Interviewer: The target is inosose dehydratase, or possibly one domain of it: MARPPVALQLYSLREDCPKDFPGVLKKVAKMGYAGVEFAGYHGYAAADLRRILDDLGLKVAGTHLGIEALLGDALAKTLDFNVELGNRYLIIPGLPPDYTCSLDAWERTAGVFNRLADLLAPHGMFTGYHNHHTEFQMIAGRRPIEVFLENTGSRVCFQPDNGNAMHGGGDVVPYIERFAGRSRTVHLKEFAKANPKALIGEGDTDWPRVFKACETVGGTEWYIVEQESYPAAPLESVEICLKNLRRLGRG

The starting binder is this nanobody: EVQLQESGGGLVQAGGSLRLSCAASGRTSSNFDYGWFRQAPGKEREFVAEITSGGGRTYYADSVKGRFTISRDNAKNTVYLQMNSLKPEDTAVYYCAAVDQGKGLKVYWGQGTQVTVSS

Predicted structure:
Amino acid sequence: MARPPVALQLYSLREDCPKDFPGVLKKVAKMGYAGVEFAGYHGYAAADLRRILDDLGLKVAGTHLGIEALLGDALAKTLDFNVELGNRYLIIPGLPPDYTCSLDAWERTAGVFNRLADLLAPHGMFTGYHNHHTEFQMIAGRRPIEVFLENTGSRVCFQPDNGNAMHGGGDVVPYIERFAGRSRTVHLKEFAKANPKALIGEGDTDWPRVFKACETVGGTEWYIVEQESYPAAPLESVEICLKNLRRLGRG
Amino acid sequence: EVQLQESGGGLVQAGGSLRLSCAASGRTSSNFDYGWFRQAPGKEREFVAEITSGGGRTYYADSVKGRFTISRDNAKNTVYLQMNSLKPEDTAVYYCAAVDQGKGLKVYWGQGTQVTVSS
């Protein structure tokens, strides 16, 4: 099977993007990233962003958005924006406390995601959940990530972030394997106990093991770099991440 | 400009098999992802299966996993759905879909083919 292309989560450049969003996108394309995942749009309309991306040869790997953008009257606007943008992946990177405060809350949350997945499917779109460390911490003897994935269907994506999982003493690989075909997009974030600024390939992550799970059973269509702590300038740091991934045979 | 035409639907007894075909014509691309959806009377359209471009990764709804198989023949621009061990609950109009992520997200739909599974 072909290896997934590599995109950049633009939150990695969150201080640069508001200053010159088109200029940042141009630099990301010049580095050799195949696509981007959005974290906000910095005042640009979807049609303008699509035109910029098309001119640069960048694809859309997804967007991170709050669940409120998918609820009630907001859903129609979010759908229209993402159809125009050319995006399939509407990923929730965190939830209000009412959604996550107990196992019962996580089961109800899973129901919300199943309903959203049904509403999104005719548009060629997916919703899903991006983990932090907290989803690997026990509530009443269970890990929230396990309860969530057990209670959601195959069109609810799991966007694993093993760097976040390792920070919390967890491991995403067993979940990628158990819930096969659901990790269509995957965050690549390094973890190093001794160096919180470590770039991809420079820390404690067993990257071959992660890639194997994604590429054999995960159903992964996109690898997405996210860097949040920087040994150098953010732009330089994300360029090094891509170079390191290429040394590992991805990108 | 992409046209999708399904065929292979019909009436079948429970436990039987059918093979649906979806022929794509017009400005087709080997880079399209293809899928099957279905809609039973009084219900919303639901996902059945998808096959991606290139490597041909396949995805299935939980209700059909192990019984249905999606495949594609890029040379013929045709996608197939092999449906085994059919149940009355599989009765629906089956729609082929093509997903083009080129300039903006574009989903092309076929006209649908009726599958009826009698008990």
């Amino acid at each position: 099977m072909a290896r997934p292309p590599v995109a950049l989560q633009l939150y990695s450049l969150r201080e640069d993007c508001p200053k010159d969003f088109p200029g940042v996108l141009k630099k990301v394309a010049k580095m050799g990233y195949a696509g981007v995942e959005f974290a906000g749009y910095h005042g640009y309309a979807a049609a303008d962003l699509r035109r910029i991306l098309d001119d640069l040869g960048l694809k859309v790997a997804g967007t991170h958005l709050g669940i409120e953008a998918l609820l009630g009257d907001a859903l129609a606007k979010t759908l229209d924006f993402n159809v125009e943008l050319g995006n399939r992946y509407l990923i929730i990177p965190g939830l209000p406390p009412d959604y996550t405060c107990s196992l019962d809350a996580w089961e109800r949350t899973a129901g919300v995601f199943n309903r959203l997945a049904d509403l999104l499917a005719p548009h060629g779109m997916f919703t899903g959940y991006h983990n932090h460390h907290t989803e690997f911490q026990m509530i009443a003897g269970r890990r929230p990530i396990e309860v969530f994935l057990e209670n959601t269907g195959s069109r609810v994506c799991f966007q694993p972030d093993n760097g976040n999982a390792m920070h919390g003493g967890g491991d995403v690989v067993p979940y990628i394997e158990r819930f096969a075909g659901r990790s269509r997009t995957v965050h690549l974030k390094e973890f190093a106990k001794a160096n919180p600024k470590a770039l991809i390939g420079e820390g404690d992550t067993d990257w071959p093991r992660v890639f194997k799970a994604c590429e054999t059973v995960g159903g992964t269509e996109w690898y997405i770099v996210e860097q949040e702590s920087y040994p150098a300038a953010p732009l330089e740091s994300v360029e090094i991440c891509l170079k390191n991934l290429r040394r590992l045979g991805r990108g | 400009e992409v046209q999708l035409q399904e065929s292979g639907g019909g009436l079948v007894q429970a436990g039987g098999s059918l093979r649906l075909s979806c022929a794509a014509s017009g400005r087709t691309s080997s880079n399209f992802d293809y899928g099957w959806f279905r809609q039973a009377p009084g219900k919303e359209r639901e996902f059945v299966a998808e096959i991606t471009s290139g490597g041909g990764r396949t995805y299935y709804a939980d209700s059909v996993k192990g019984r249905f198989t999606i495949s594609r023949d890029n040379a013929k621009n045709t996608v197939y759905l092999q449906m085994n061990s059919l149940k009355p609950e599989d009765t629906a109009v089956y729609y082929c879909a093509a997903v083009d992520q080129g300039k903006g997200l574009k989903v092309y739909w076929g006209q649908g083919t009726q599958v009826t599974v009698s008990s």

Where do they meet?

Designer: On a patch of target loops and helices. The binder's Asp33 and Glu50 form salt bridges with target Arg88, its CDR2 reaches Arg184, Gly219 and Glu221, and its CDR3 lies along Val83, Gly86 and His123. Numbering is sequential along each chain, with no antibody scheme. All structures and binding effects here are computed by a model, not measured in a laboratory.

Interviewer: The first variant changes binder tyrosine 59 to asparagine and leucine 105 to isoleucine. What happens?

Designer: It is predicted to weaken binding. In the starting design, our baseline, Tyr59 hydrogen-bonds to target Glu221 and the Gly219 backbone, while Leu105 nestles against Val83, Gly86, Arg88 and Met125. The variant has no reliable placement, and either replacement could be responsible.

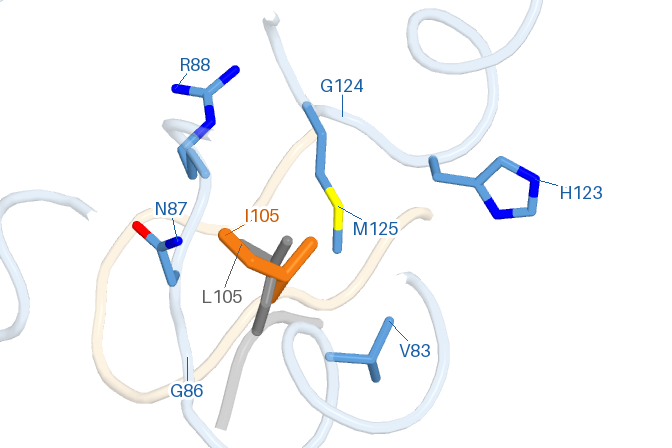
Leucine 105 to isoleucine near target Val83, Arg88 and Met125, with the old side chain gray, the new one orange and target residues blue. These views use one predicted model apiece and draw its polar contacts as dashes; the text counts only contacts that most of the models share.

Interviewer: What about phenylalanine 32 to tryptophan with glutamine 101 to leucine?

Designer: That pair is predicted to strengthen binding and becomes the baseline. Leu101 gives up glutamine's hydrogen bond to the target's Gly86 backbone but stays against Arg88, whose hydrocarbon stem may suit a nonpolar neighbour. Position 32 makes no steady contact either way, and binder Arg57 loses a hydrogen bond to target Thr220, so the contacts don't readily explain the gain.

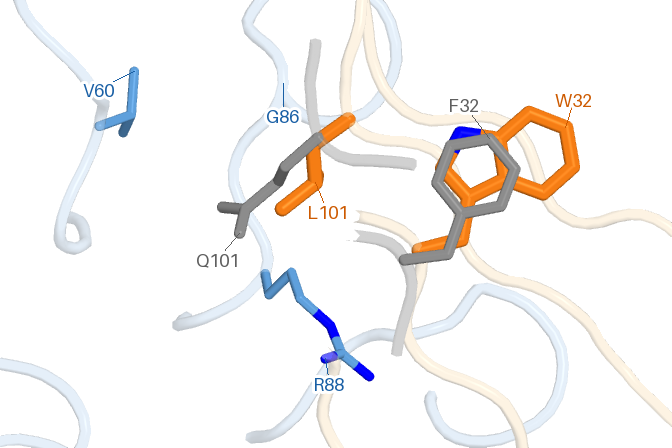
Glutamine 101 to leucine and phenylalanine 32 to tryptophan, with target Val60, Gly86 and Arg88.

Interviewer: And valine 99 to alanine with leucine 105 to histidine?

Designer: Predicted binding weakens sharply, leaving no dependable pose. Val99 rests against target Arg88, and Leu105 against Val83 and Met125. Alanine is shorter and histidine more polar, so both may sacrifice nonpolar contact.

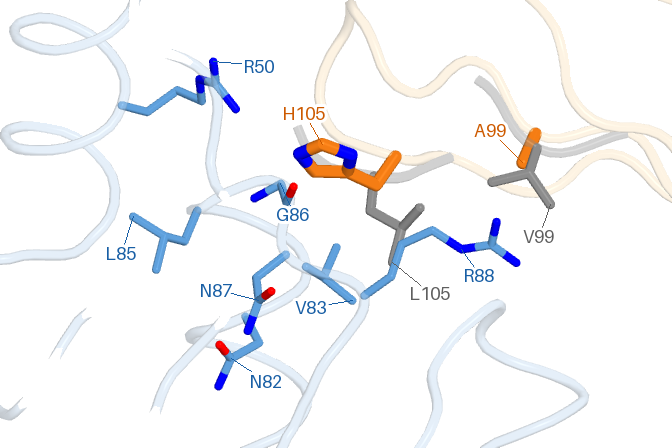
Leucine 105 to histidine and valine 99 to alanine, overlaid on the earlier pose near target Val83 and Arg88.

Interviewer: Suppose glutamate 50 goes to leucine, tyrosine 59 to histidine and glycine 104 to arginine.

Designer: Together they are predicted to weaken binding greatly. The model cannot place this variant with confidence. Leucine cannot keep the binder's Glu50 salt bridges to target Arg88 and Arg184, histidine alters the Tyr59 contacts, and arginine adds bulk and positive charge near the target's own Arg50. Any could contribute.

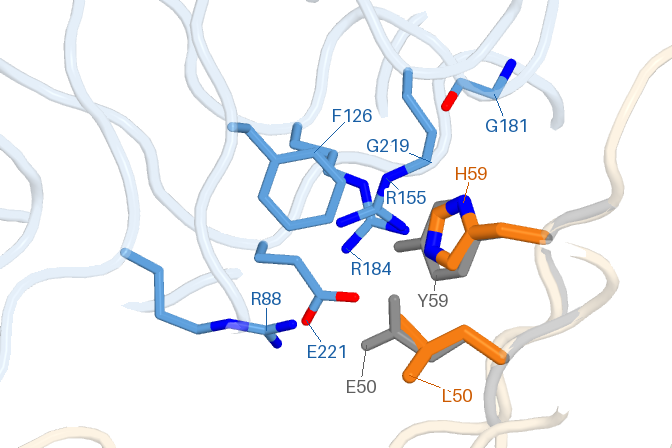
Tyrosine 59 to histidine and glutamate 50 to leucine, overlaid on the earlier pose near target Arg88, Arg184 and Glu221.

Interviewer: How about glycine 55 to valine, valine 99 to isoleucine and glycine 102 to serine?

Designer: These are predicted to strengthen binding considerably, and all three join the baseline. Val55 reaches target Ala2, where glycine had no steady contact. Ile99 stays against Arg88, and binder Leu101 now also touches Gly86. Position 102 still has no regular partner. Added nonpolar contact or stiffer loops may help, but the credit belongs to the set.

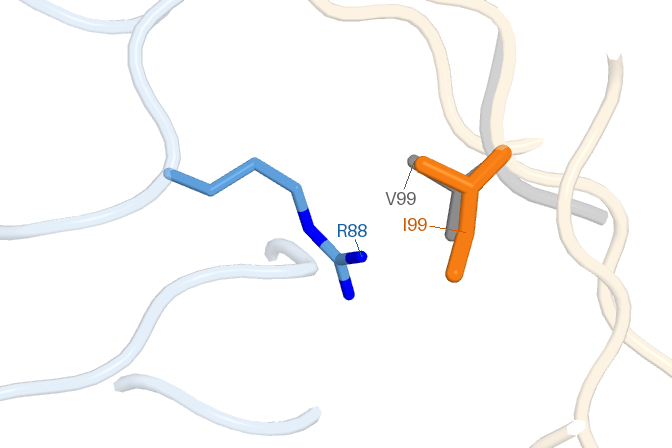
Valine 99 to isoleucine beside target Arg88.

Interviewer: What does leucine 101 to arginine do alone?

Designer: It is predicted to weaken binding severely. Leucine lies against target Gly86 and Arg88, whereas the arginine variant finds no convincing pose. A positive charge next to Arg88 is probably repelled.

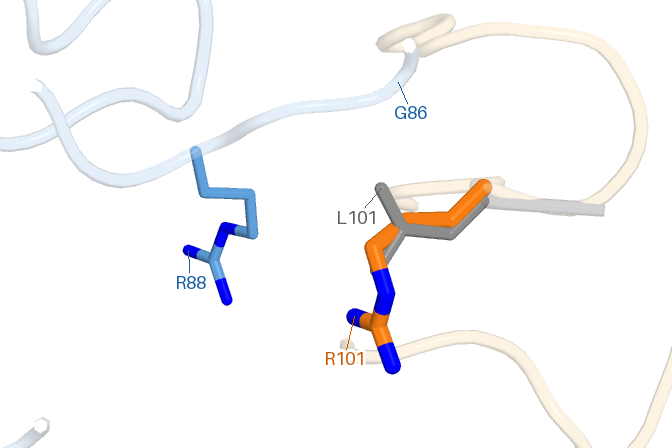
Leucine 101 to arginine beside target Gly86 and Arg88.

Interviewer: Take aspartate 33 to tyrosine, glycine 104 to leucine and valine 107 to serine.

Designer: Binding is predicted to weaken a great deal, and the placement becomes uncertain. Tyrosine removes the Asp33 salt bridge to target Arg88, serine offers His123 less nonpolar surface than valine, and leucine may crowd a spot where glycine only grazes the target. Their effects can't be separated.

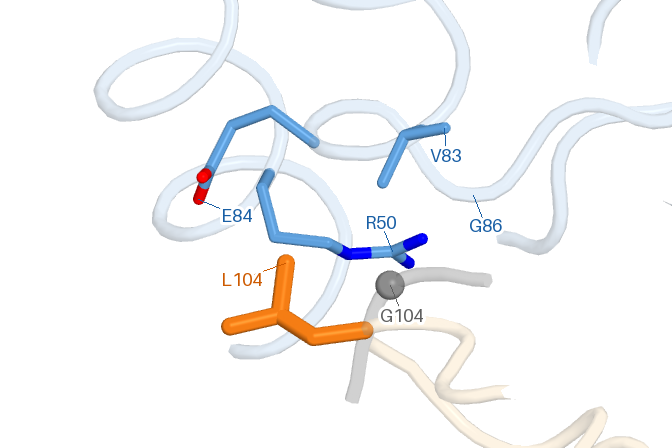
Glycine 104 to leucine, overlaid on the earlier pose near target Arg50, Val83, Glu84 and Gly86.

Interviewer: And leucine 105 to asparagine by itself?

Designer: The prediction is much weaker binding, with no trustworthy pose. Leu105 makes a backbone-to-backbone hydrogen bond with target Val83 and fits among Val83, Gly86, Arg88 and Met125. Asparagine is similar in size but polar, which suggests this niche needs a hydrophobic side chain.

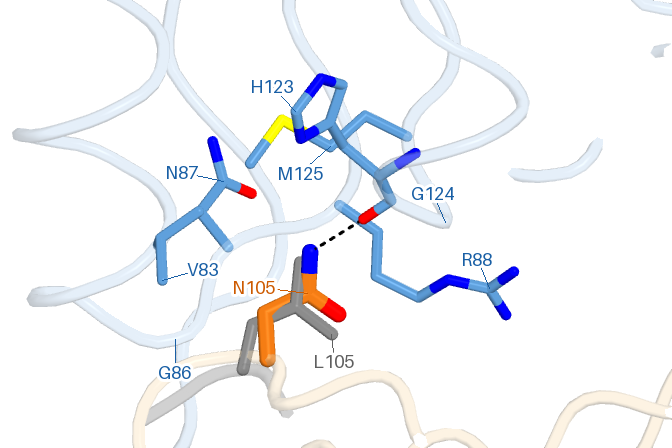
Leucine 105 to asparagine among target Val83, Gly86, Arg88 and Met125.

Interviewer: What about leucine 105 to phenylalanine?

Designer: That is also predicted to weaken binding heavily, and the model settles on no pose. Hydrophobicity alone seems insufficient. A broad, rigid ring may not fit where leucine sits between target Val83 and Met125, and could strain the backbone hydrogen bond.

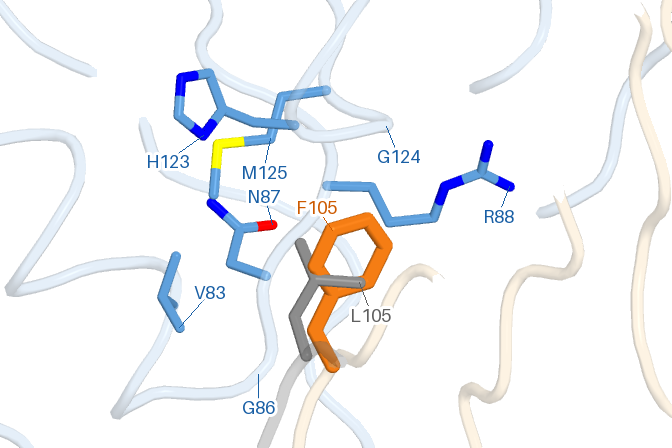
Leucine 105 to phenylalanine among target Val83, Gly86, Arg88 and Met125.

Interviewer: Then arginine 57 to isoleucine with leucine 105 to arginine?

Designer: A large weakening of binding is predicted, without a reliable arrangement to inspect. Isoleucine cannot form the Arg57 salt bridge to target Glu221, and Arg105 would bring positive charge into leucine's niche beside Arg88. Either could be enough.

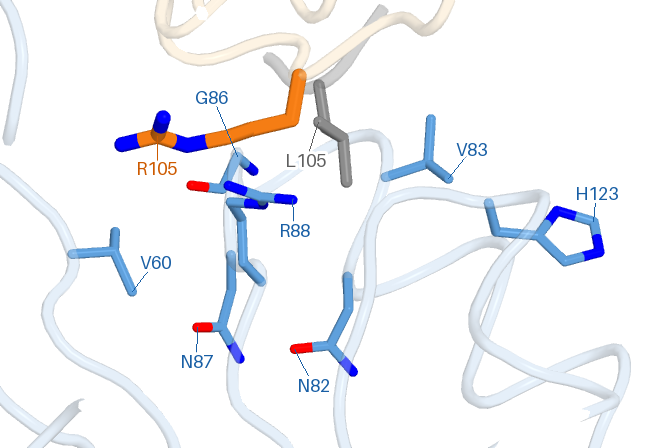
Leucine 105 to arginine, overlaid on the earlier pose near target Val83, Gly86 and Arg88.

Interviewer: Consider aspartate 33 to isoleucine, glycine 104 to isoleucine and valine 107 to leucine.

Designer: This variant is predicted to weaken binding drastically. Its position on the target is unresolved. It forfeits the salt bridge to target Arg88, adds bulk near Val83 and Glu84, and enlarges the side chain meeting His123. That last replacement is mild chemically, but can't be judged in this company.

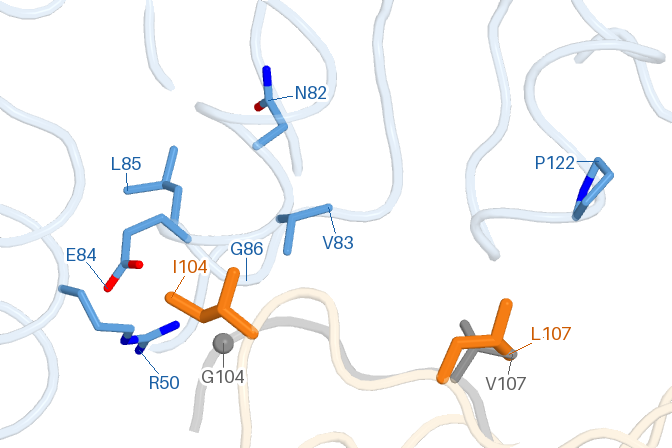
Glycine 104 to isoleucine and valine 107 to leucine, overlaid on the earlier pose near target Val83, Glu84 and Pro122.

Interviewer: What of tyrosine 59 to phenylalanine, isoleucine 99 to methionine and leucine 101 to methionine?

Designer: They are predicted to weaken binding substantially. Phe59 still touches target Arg184 and Gly219 but loses both of tyrosine's hydrogen bonds. Met99 only brushes Arg88 and Gly124, Met101 keeps Arg88 but loses Gly86, and binder Leu105 no longer rests against Val83. The interface seems to loosen in several places at once.

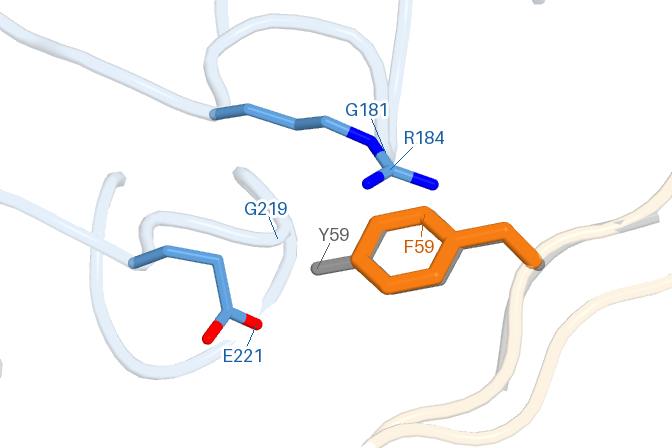
Tyrosine 59 to phenylalanine near target Gly181, Arg184, Gly219 and Glu221.

Interviewer: And glycine 104 to glutamine with leucine 105 to phenylalanine?

Designer: Predicted binding is far weaker, with no clear pose. Both add bulk where the baseline loop runs past target Val83 and Gly86. Phenylalanine alone already brings a large predicted loss, so we learn little about glutamine.

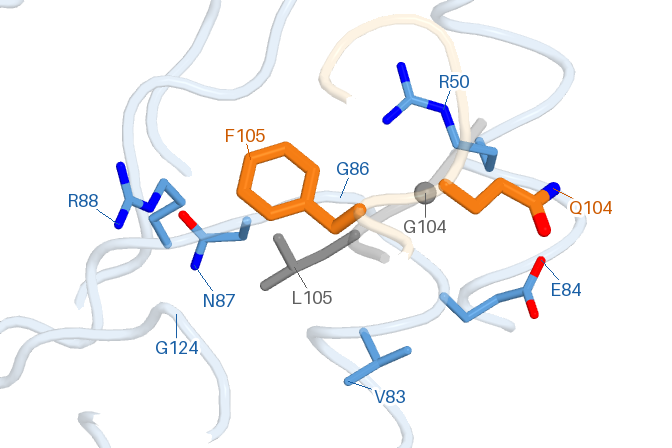
Leucine 105 to phenylalanine and glycine 104 to glutamine, overlaid on the earlier pose near target Val83, Glu84 and Arg88.

Interviewer: How does tyrosine 59 to lysine fare?

Designer: It is predicted to weaken binding markedly, and no credible pose emerges. Tyrosine lies against target Arg184 and hydrogen-bonds to Glu221. Lysine might in principle pair with that glutamate, but repulsion from Arg184 and nearby Arg155 plausibly dominates.

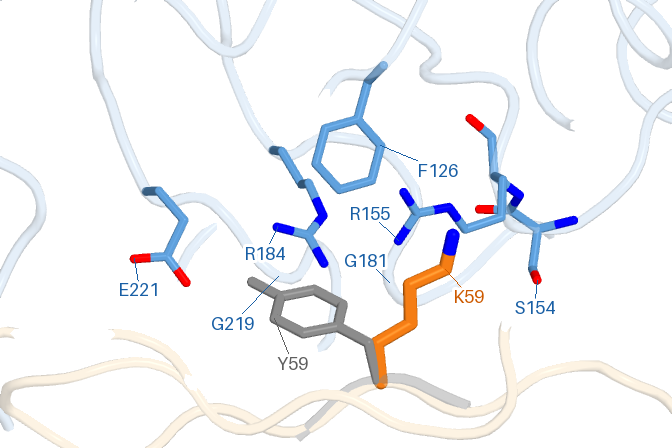
Tyrosine 59 to lysine near target Arg155, Arg184 and Glu221.

Interviewer: What about just glycine 104 to valine?

Designer: The model predicts that it weakens binding by a wide margin. Glycine skims target Arg50, Val83, Glu84 and Gly86. Valine makes firmer contact with Glu84, but binder Leu101 loses Gly86, Leu105 loses its side-chain contact with Val83, and Glu50 loses a salt bridge to Arg155. I infer that the loop needs glycine's smallness or flexibility to seat its neighbours.

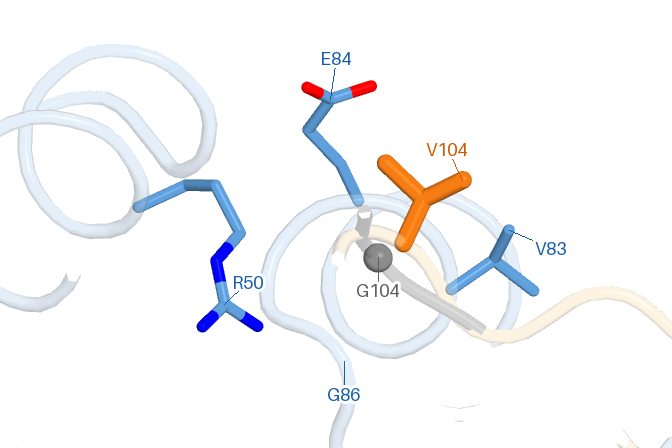
Glycine 104 to valine near target Arg50, Val83, Glu84 and Gly86.

Interviewer: And tyrosine 59 to methionine?

Designer: This replacement is predicted to strengthen binding, so it enters the baseline. Methionine gives up the hydrogen bonds to target Gly219 and Glu221, keeps Arg184, and reaches Phe126, Ser154 and Arg155. A flexible, uncharged chain seems to fit between the aromatic ring and the arginine stems, more than repaying the lost bonds.

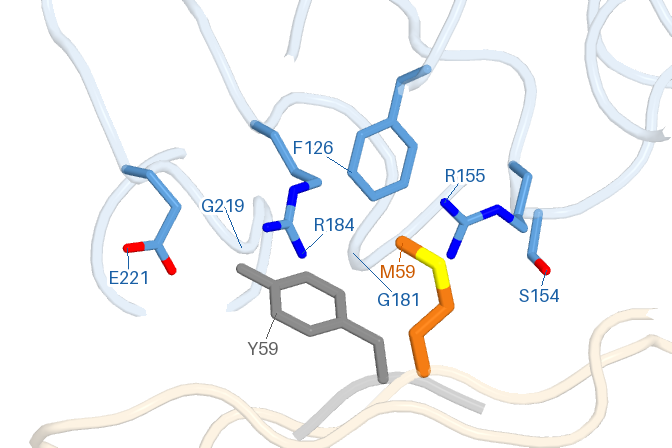
Tyrosine 59 to methionine among target Phe126, Ser154, Arg155, Arg184 and Glu221.

Interviewer: What happens with asparagine 31 to aspartate and methionine 59 to tyrosine?

Designer: The pair is predicted to weaken binding. Tyrosine regains its hydrogen bonds to target Gly219 and Glu221 but leaves Phe126, Ser154 and Arg155. Elsewhere, binder Phe37 loses Pro122, Glu50 loses Arg155 and Leu101 loses Gly86. This agrees with a preference for methionine, though position 31, with no steady contact before or after, could contribute indirectly.

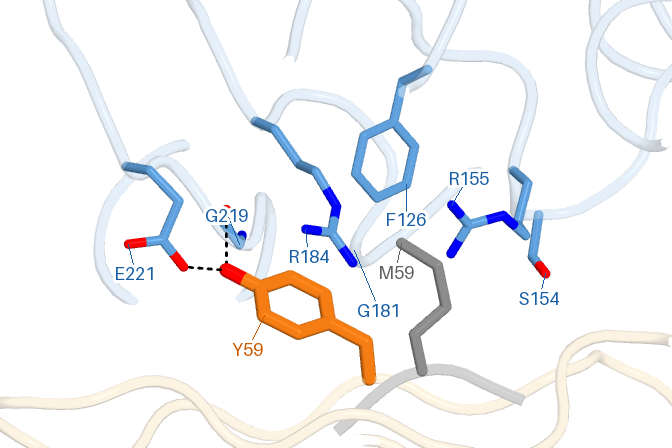
Methionine 59 to tyrosine among target Phe126, Arg155, Arg184, Gly219 and Glu221.

Interviewer: Which design is best overall?

Designer: The baseline carrying Trp32, Val55, Met59, Ile99, Leu101 and Ser102. It has a confidently modelled interface and is predicted to bind far more strongly than the start.

Its sequence is: EVQLQESGGGLVQAGGSLRLSCAASGRTSSNWDYGWFRQAPGKEREFVAEITSGVGRTMYADSVKGRFTISRDNAKNTVYLQMNSLKPEDTAVYYCAAIDLSKGLKVYWGQGTQVTVSS

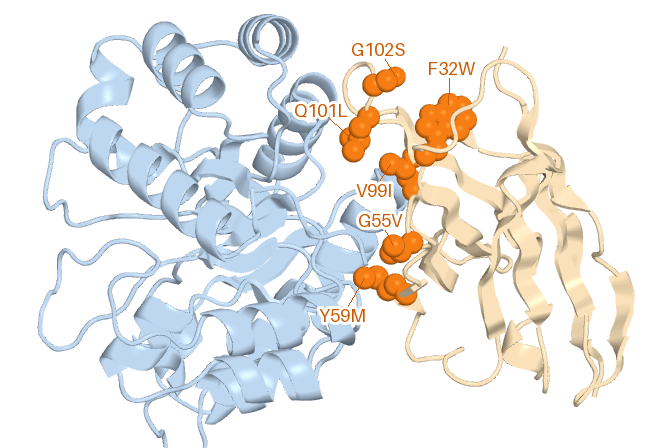
The whole final complex, with the target pale blue, the binder pale orange and side chains that differ from the start as orange spheres.

Interviewer: So what does this target want from a binder?

Designer: The predictions favor acidic and nonpolar partners for its arginines. Binder Asp33 and Glu50 pair with target Arg88, and Glu50 also with Arg155 and Arg184, although neither is replaced in isolation. Binder Ile99 and Leu101 lie against Arg88, and flexible Met59 reaches Phe126 and the other two arginines. At position 105 the preference is for leucine, between target Val83 and Met125, with glycine beside it at 104.

Around that core, the modelled binder pairs Arg57 with target Glu221 and Glu44 with Arg115. Its hydrophobic Phe37, Val107 and Trp109 cover target Ala121 to His123, and Val55 meets Ala2.

The predictions argue against positive charge at binder positions 59 and 101, added bulk at 104, and polar or aromatic replacements at 105. They also caution against stripping out the salt bridges, or gaining one contact at the expense of its neighbours.